# Mutating a nanobody against a Rhodopseudomonas PilT domain protein

Target, a PilT domain protein from Rhodopseudomonas: MTTFVDTNIIGYLIDPEEEMHDWAKRAVEERRQHGPLVICDIVYSEFSVTMSDVRETNEIVTELALERLPFSDEVLFRAGQAFKAYKRRGGTKTNVLADHLIGAQAEVEGAPLLTNNARDYRSSFPNVTIIAPPPKQATA

Starting nanobody binder, numbered sequentially: QVQLVESGGALVQPGGSLRLSCAASGFTGDLGYMRWYRQAPGKEREWVAGMIVSLNLTSYEDSVKGRFTISRDDARNTVYLQMNSLKPEDTAVYYCNVLQGQQYWGQGTQVTVSS

This is the structural model for those sequences.
Amino acid sequence: MTTFVDTNIIGYLIDPEEEMHDWAKRAVEERRQHGPLVICDIVYSEFSVTMSDVRETNEIVTELALERLPFSDEVLFRAGQAFKAYKRRGGTKTNVLADHLIGAQAEVEGAPLLTNNARDYRSSFPNVTIIAPPPKQATA
Amino acid sequence: QVQLVESGGALVQPGGSLRLSCAASGFTGDLGYMRWYRQAPGKEREWVAGMIVSLNLTSYEDSVKGRFTISRDDARNTVYLQMNSLKPEDTAVYYCNVLQGQQYWGQGTQVTVSS
């Protein structure tokens, strides 16, 4: 079973100072037992911000054993509809959001999405299975 | 405070070997993503190799694969670049870079490959 991976998960894997580093390592290791980990083009693009060039970016994606799946027309259309619904709920952004594309691909492919923030996807993609860190517990 | 210090650059004949070191200090934990870059005179700085230290994963630019090896000394927060089968086109200043929240750069070490 394929698992789609959000950009923040990659950041958590790379930086041991991230609070979610240990959670991300365990979650990724667990999901690899069920099938490939996949990123979309938006996640590649967001990850590339800290890379020097395409060669470095591609090598890291390969070394992390992340596969690529391009957006189909069905995914692109669904993301546009998610944006339309977002605007109707009072959303203030003026363009399709990365989360709309990421969530749409997970929905169309019928696959879970590994992310740090379930809230970003819950309204637009209620039927996507979200794998996220548990909420922090308040201490007494 | 954070500091990266490269060492090991030298003049060497083609086919020779060198080992570069990058000593990191001032970080509060393990290094995140460590990279080696190089810059030849009149050229842009280019990525050579990287190591995601927390995951022990290494990556290499195509022209150095099989010749260069990145490794780490767990006890000393030091990362190494072993450079074998050196060629004149490897001549450059080599820089250590760490990406951990932000980028940190060393001052560089000169490698010259010449007969």

All structures, and all verdicts on binding, are computed rather than measured.

## Mutant 1

Problem: Where does p.Asp30Ser/p.Ser54Lys stand in predicted binding relative to the starting template?

Solution: Far behind, so the template stays. Binder Asp30 and Ser54 both rest against target Pro16, and Ser54 hydrogen-bonds to the target's Leu13 backbone. The mutant cannot be placed reliably. Lysine may be too long here, but either mutation could be responsible.

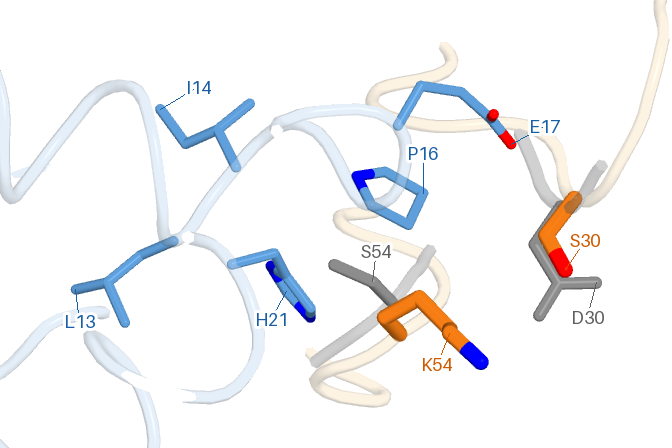
p.Asp30Ser/p.Ser54Lys near target Leu13 and Pro16, with old side chains gray, new ones orange and target residues blue. Each close-up shows one of several predicted models, with close polar atoms joined by dashes; the text goes by what most predictions agree on, which may be fewer bonds.

## Mutant 2

Problem: Does p.Met34Val/p.Ser59Phe hurt predicted binding?

Solution: No, it helps, and this becomes the template. In CDR2, binder Ser59 meets only target Glu59, whereas phenylalanine spans the target's helical Glu59, Ile60 and Glu63. Binder Ile52 meanwhile loses target Ile60 and Leu64. Binder position 34 makes no steady contact either way, so the ring's broader coverage is the likelier, though unisolated, cause.

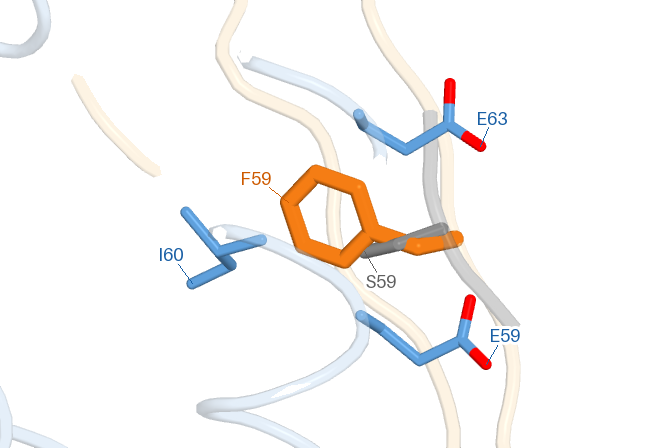
p.Ser59Phe with target Glu59, Ile60 and Glu63.

## Mutant 3

Problem: What is the predicted binding consequence of p.Leu31Val/p.Arg35Pro?

Solution: Decline. Binder Arg35 forms a salt bridge with target Glu56 and a hydrogen bond to the target's Thr50 backbone. Proline can make neither, and contacts gained elsewhere apparently fail to compensate. Binder position 31 only grazes target Pro16 in both designs. The template stays.

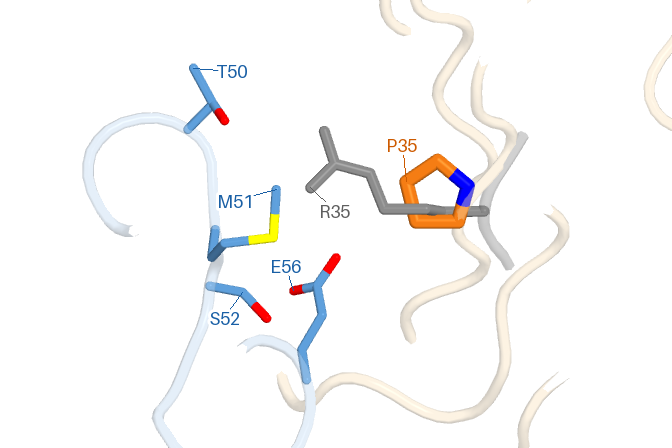
p.Arg35Pro with target Thr50 and Glu56.

## Mutant 4

Problem: Does p.Thr28Lys/p.Asp30Gly compromise modelled binding relative to the template?

Solution: No, it is an improvement, and both mutations carry forward. Binder Thr28 only brushes target Glu17, while Lys28 makes a backbone hydrogen bond with it. Binder position 30 still grazes target Pro16, and binder Ser54 gains a hydrogen bond to the target's Ile14 backbone. A more flexible, more positive CDR1 may suit this acidic target loop.

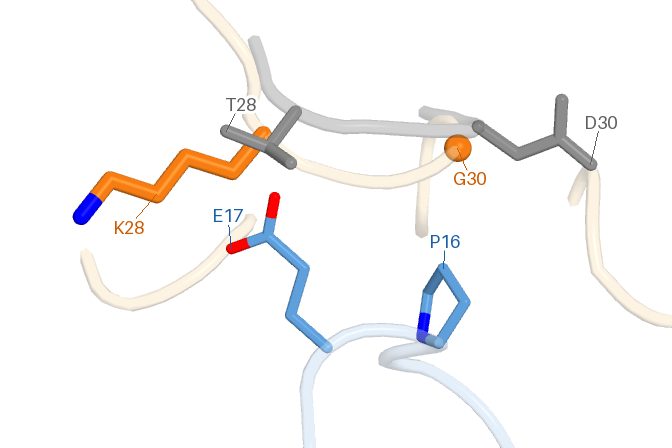
p.Thr28Lys/p.Asp30Gly with target Pro16 and Glu17.

## Mutant 5

Problem: Is p.Gly29Tyr/p.Arg35Gln expected to weaken or strengthen binding?

Solution: To weaken it greatly, so the template stays. Binder Gly29 makes a backbone hydrogen bond with target Glu17, which a bulky tyrosine might disturb. Neutral glutamine also cannot reproduce arginine's salt bridge to target Glu56. No dependable complex emerges to separate these explanations.

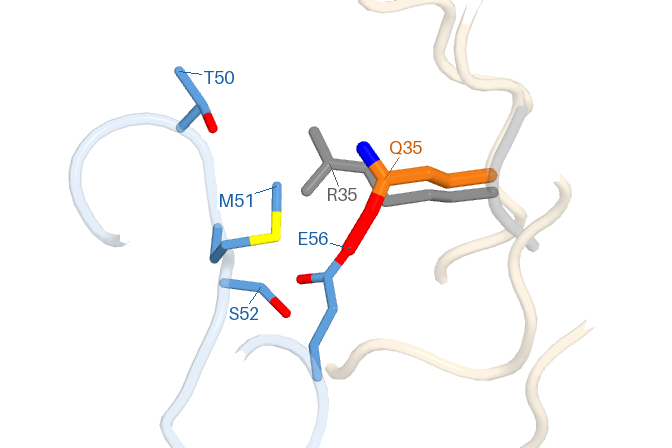
p.Arg35Gln with target Thr50 and Glu56.

## Mutant 6

Problem: Where does p.Arg35His/p.Leu99Trp stand against the template in computed binding?

Solution: Far behind, and it is dropped. Binder Arg35 and Leu99 both engage target Thr50 in the template, but the mutant's placement is uncertain. Histidine is shorter than arginine and mostly uncharged, while tryptophan may crowd the same spot.

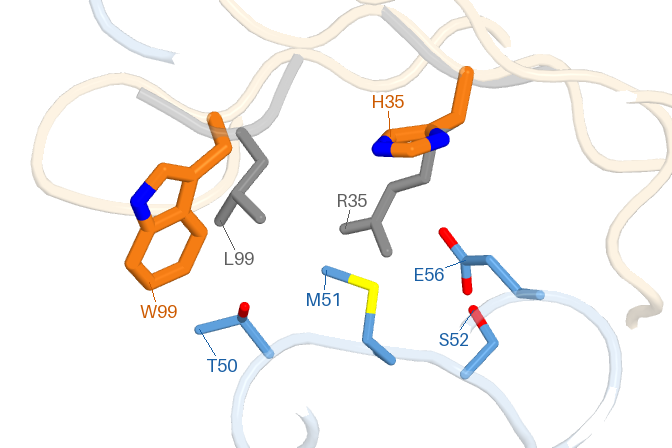
p.Arg35His/p.Leu99Trp overlaid on the template's pose, with target Thr50 and Glu56.

## Mutant 7

Problem: Does p.Ile52Phe/p.Gln102Gly hurt modelled binding?

Solution: No, it helps, giving a new template. Binder Ile52 touches only target Ile14, whereas phenylalanine also reaches target Ile60 and Leu64. Binder Ser54 loses its hydrogen bonds to the target backbone, but filling this hydrophobic patch plausibly outweighs that. Binder position 102 has no steady contact before or after, though an indirect contribution remains possible.

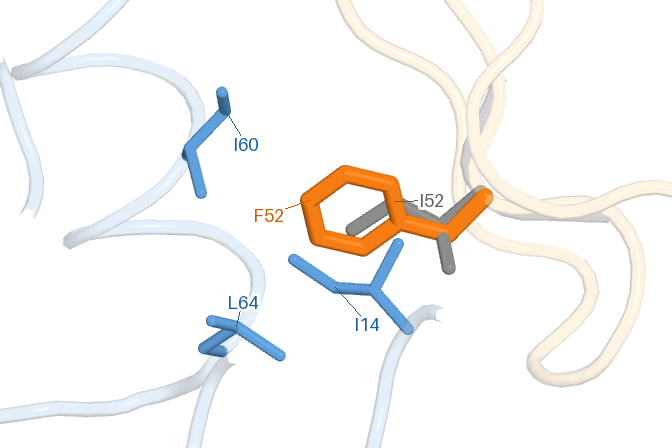
p.Ile52Phe with target Ile14, Ile60 and Leu64.

## Mutant 8

Problem: What verdict describes the predicted effect of p.Gly29Tyr/p.Phe59Ser on binding?

Solution: Decline. The drop is large, and the template stays. No trustworthy pose is found. Returning binder position 59 to serine removes the ring that covers target Glu59, Ile60 and Glu63, while tyrosine may again disrupt the binder's backbone bond to target Glu17.

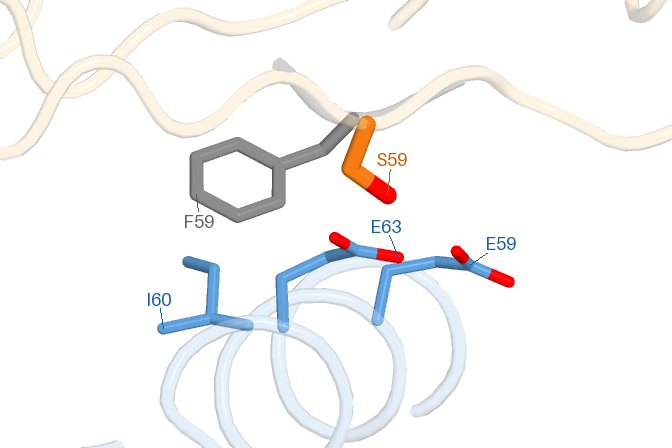
p.Phe59Ser overlaid on the template's pose, with target Glu59, Ile60 and Glu63.

## Mutant 9

Problem: Does p.Gly29Arg/p.Leu99Phe compromise predicted binding?

Solution: Yes, and neither mutation is kept. Binder Arg29 lies against target Pro16 and Glu17 but lacks glycine's backbone hydrogen bond. Binder Phe99 still meets target Thr50, and neighboring CDR3 residues gain contacts with target Asp15 through Glu17. The lost bond or the extra bulk may cost more than these additions return.

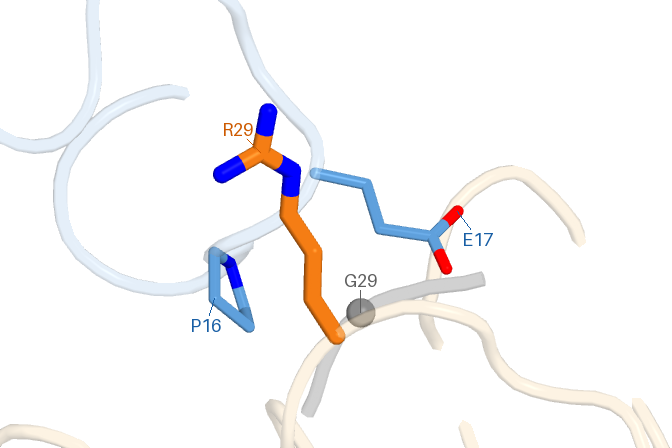
p.Gly29Arg with target Pro16 and Glu17.

## Mutant 10

Problem: Does p.Phe52Trp/p.Leu55Tyr weaken or strengthen computed binding?

Solution: It weakens it sharply, leaving the template unchanged. Binder Phe52 sits against target Ile14, Ile60 and Leu64, and binder Leu55 against target Leu13 and Lys25. The mutant has no reliable docking geometry. Both replacements are larger and more polar, so they may overfill this mostly hydrophobic surface.

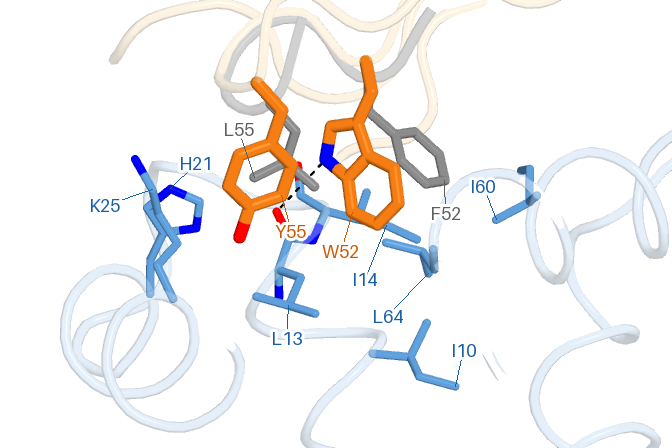
p.Phe52Trp/p.Leu55Tyr with target Leu13, Ile14, Lys25, Ile60 and Leu64.

## Mutant 11

Problem: Where does predicted binding place p.Ser54Tyr/p.Gly101Ala relative to the template?

Solution: Far behind, so it is discarded. Binder Ser54 touches target Pro16, and tyrosine adds target His21 and Lys25. Binder position 101 skims target Asp15 before and after. These contacts do not explain the loss.

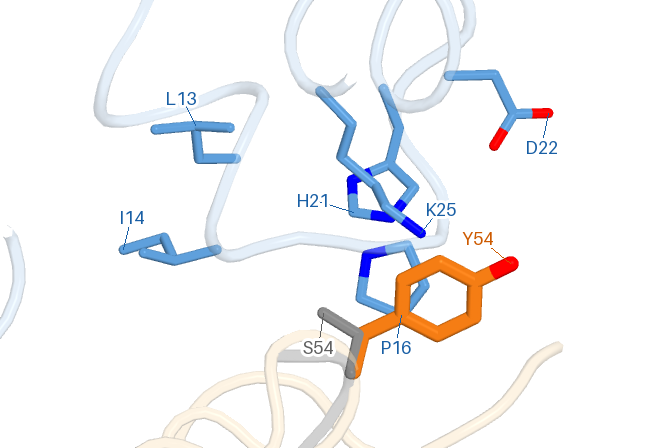
p.Ser54Tyr with target Pro16, His21 and Lys25.

## Mutant 12

Problem: Is p.Gly29Tyr/p.Gln100Asn expected to hurt binding?

Solution: Yes, severely, and the template stays. The complex cannot be modelled with confidence. Binder Gln100 only brushes target Asp15 through Glu17, so suspicion falls on replacing binder Gly29, which bonds to target Glu17. Tyrosine there has now fared badly with three different partners, though it is untested alone.

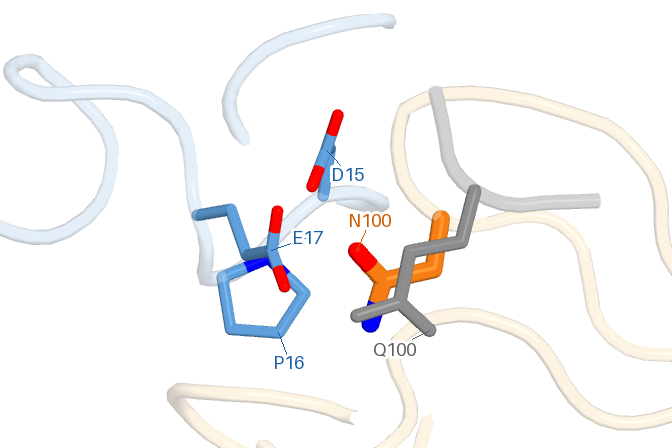
p.Gln100Asn with target Asp15, Pro16 and Glu17.

## Mutant 13

Problem: What is the computed binding consequence of p.Lys28Ser/p.Leu99Ala?

Solution: Decline. It is steep, and neither mutation carries forward. Binder Ser28 keeps the backbone bond to target Glu17 and adds another hydrogen bond to it, but gives up lysine's charge. Binder Ala99 loses leucine's contact with target Thr50. Lost packing, lost charge or both may be responsible.

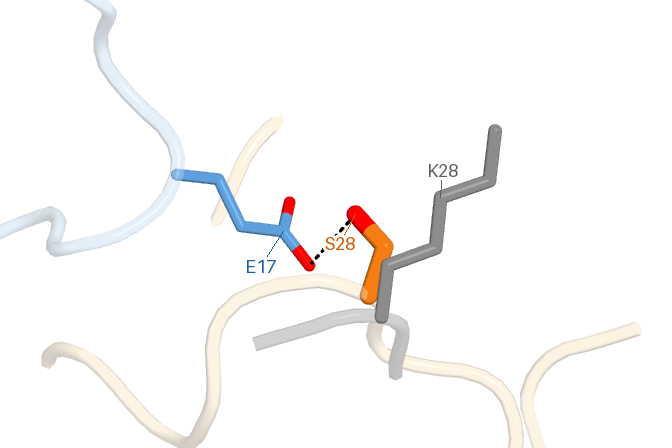
p.Lys28Ser with target Glu17.

## Mutant 14

Problem: Does p.Gly32Phe/p.Arg35Asn compromise modelled binding?

Solution: Yes, greatly, so the template stands. No convincing bound arrangement appears. Binder Gly32 lightly touches target Ile14 and Pro16, perhaps leaving no room for a ring. Asparagine lacks the length and charge with which arginine engages target Thr50 and Glu56.

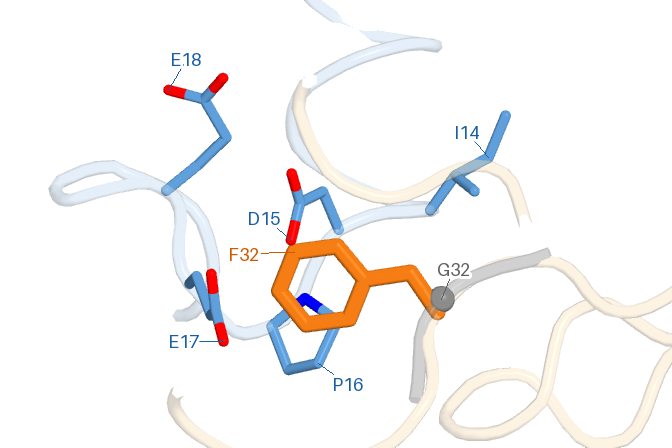
p.Gly32Phe overlaid on the template's pose, with target Ile14 and Pro16.

## Mutant 15

Problem: Is p.Ser54Tyr/p.Leu99Tyr predicted to weaken or strengthen binding?

Solution: To weaken it markedly, and it is set aside. Large rings replace binder Ser54 beside target Pro16 and binder Leu99 beside target Thr50, and the pose becomes uncertain. Crowding would fit the earlier enlargements at both positions, but remains an inference.

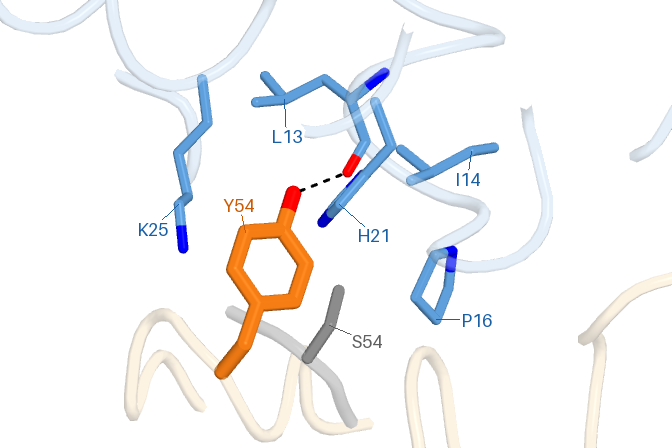
p.Ser54Tyr with target Leu13, Pro16 and His21.

## Mutant 16

Problem: Where does p.Gly29Leu/p.Arg35Leu stand against the template in predicted binding?

Solution: Far behind, and the template stays. The mutant finds no dependable placement. Leucine at binder position 35 cannot form a salt bridge with target Glu56, and at binder position 29 it may distort the backbone that bonds to target Glu17.

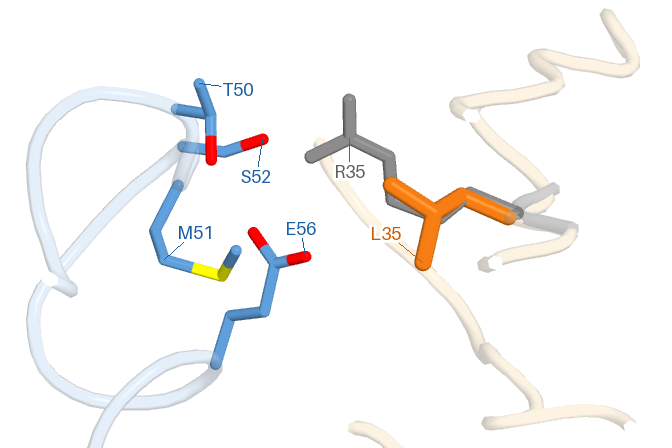
p.Arg35Leu overlaid on the template's pose, with target Thr50 and Glu56.

## What this target wants

The best design is mutant 7, predicted to bind far better than the start. It carries p.Thr28Lys/p.Asp30Gly/p.Met34Val/p.Ile52Phe/p.Ser59Phe/p.Gln102Gly.

Its sequence: QVQLVESGGALVQPGGSLRLSCAASGFKGGLGYVRWYRQAPGKEREWVAGMFVSLNLTFYEDSVKGRFTISRDDARNTVYLQMNSLKPEDTAVYYCNVLQGGQYWGQGTQVTVSS

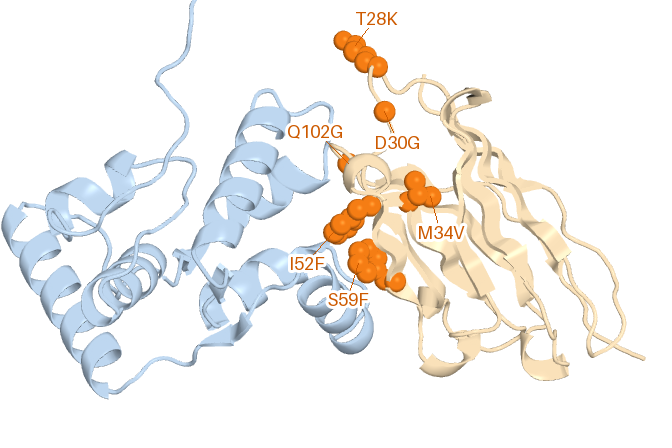
The final complex, with the target pale blue, the binder pale orange and side chains differing from the start as orange spheres.

The predictions favor phenylalanine at binder positions 52 and 59, covering the target helices around Ile14, Ile60 and Leu64. Beside target Glu17, they favor binder Lys28, Gly29 and Gly30, the first two making backbone hydrogen bonds. They also favor keeping binder Arg35 for target Glu56 and Thr50, a medium-sized binder Leu99 against target Thr50, and a small binder Ser54 against target Pro16. Binder Tyr33, Tyr37, Trp47 and Leu55 supply further packing in the confidently modelled interface, and binder Lys65 pairs with target Glu59.

The predictions disfavor replacing binder Arg35, enlarging Gly29, Gly32 or Ser54, resizing Leu99, or enlarging Phe52 and Leu55 together. Because every mutant pairs two mutations, these preferences are inferred, and they are firmest where a pattern recurs: binder positions 29, 35, 54 and 99.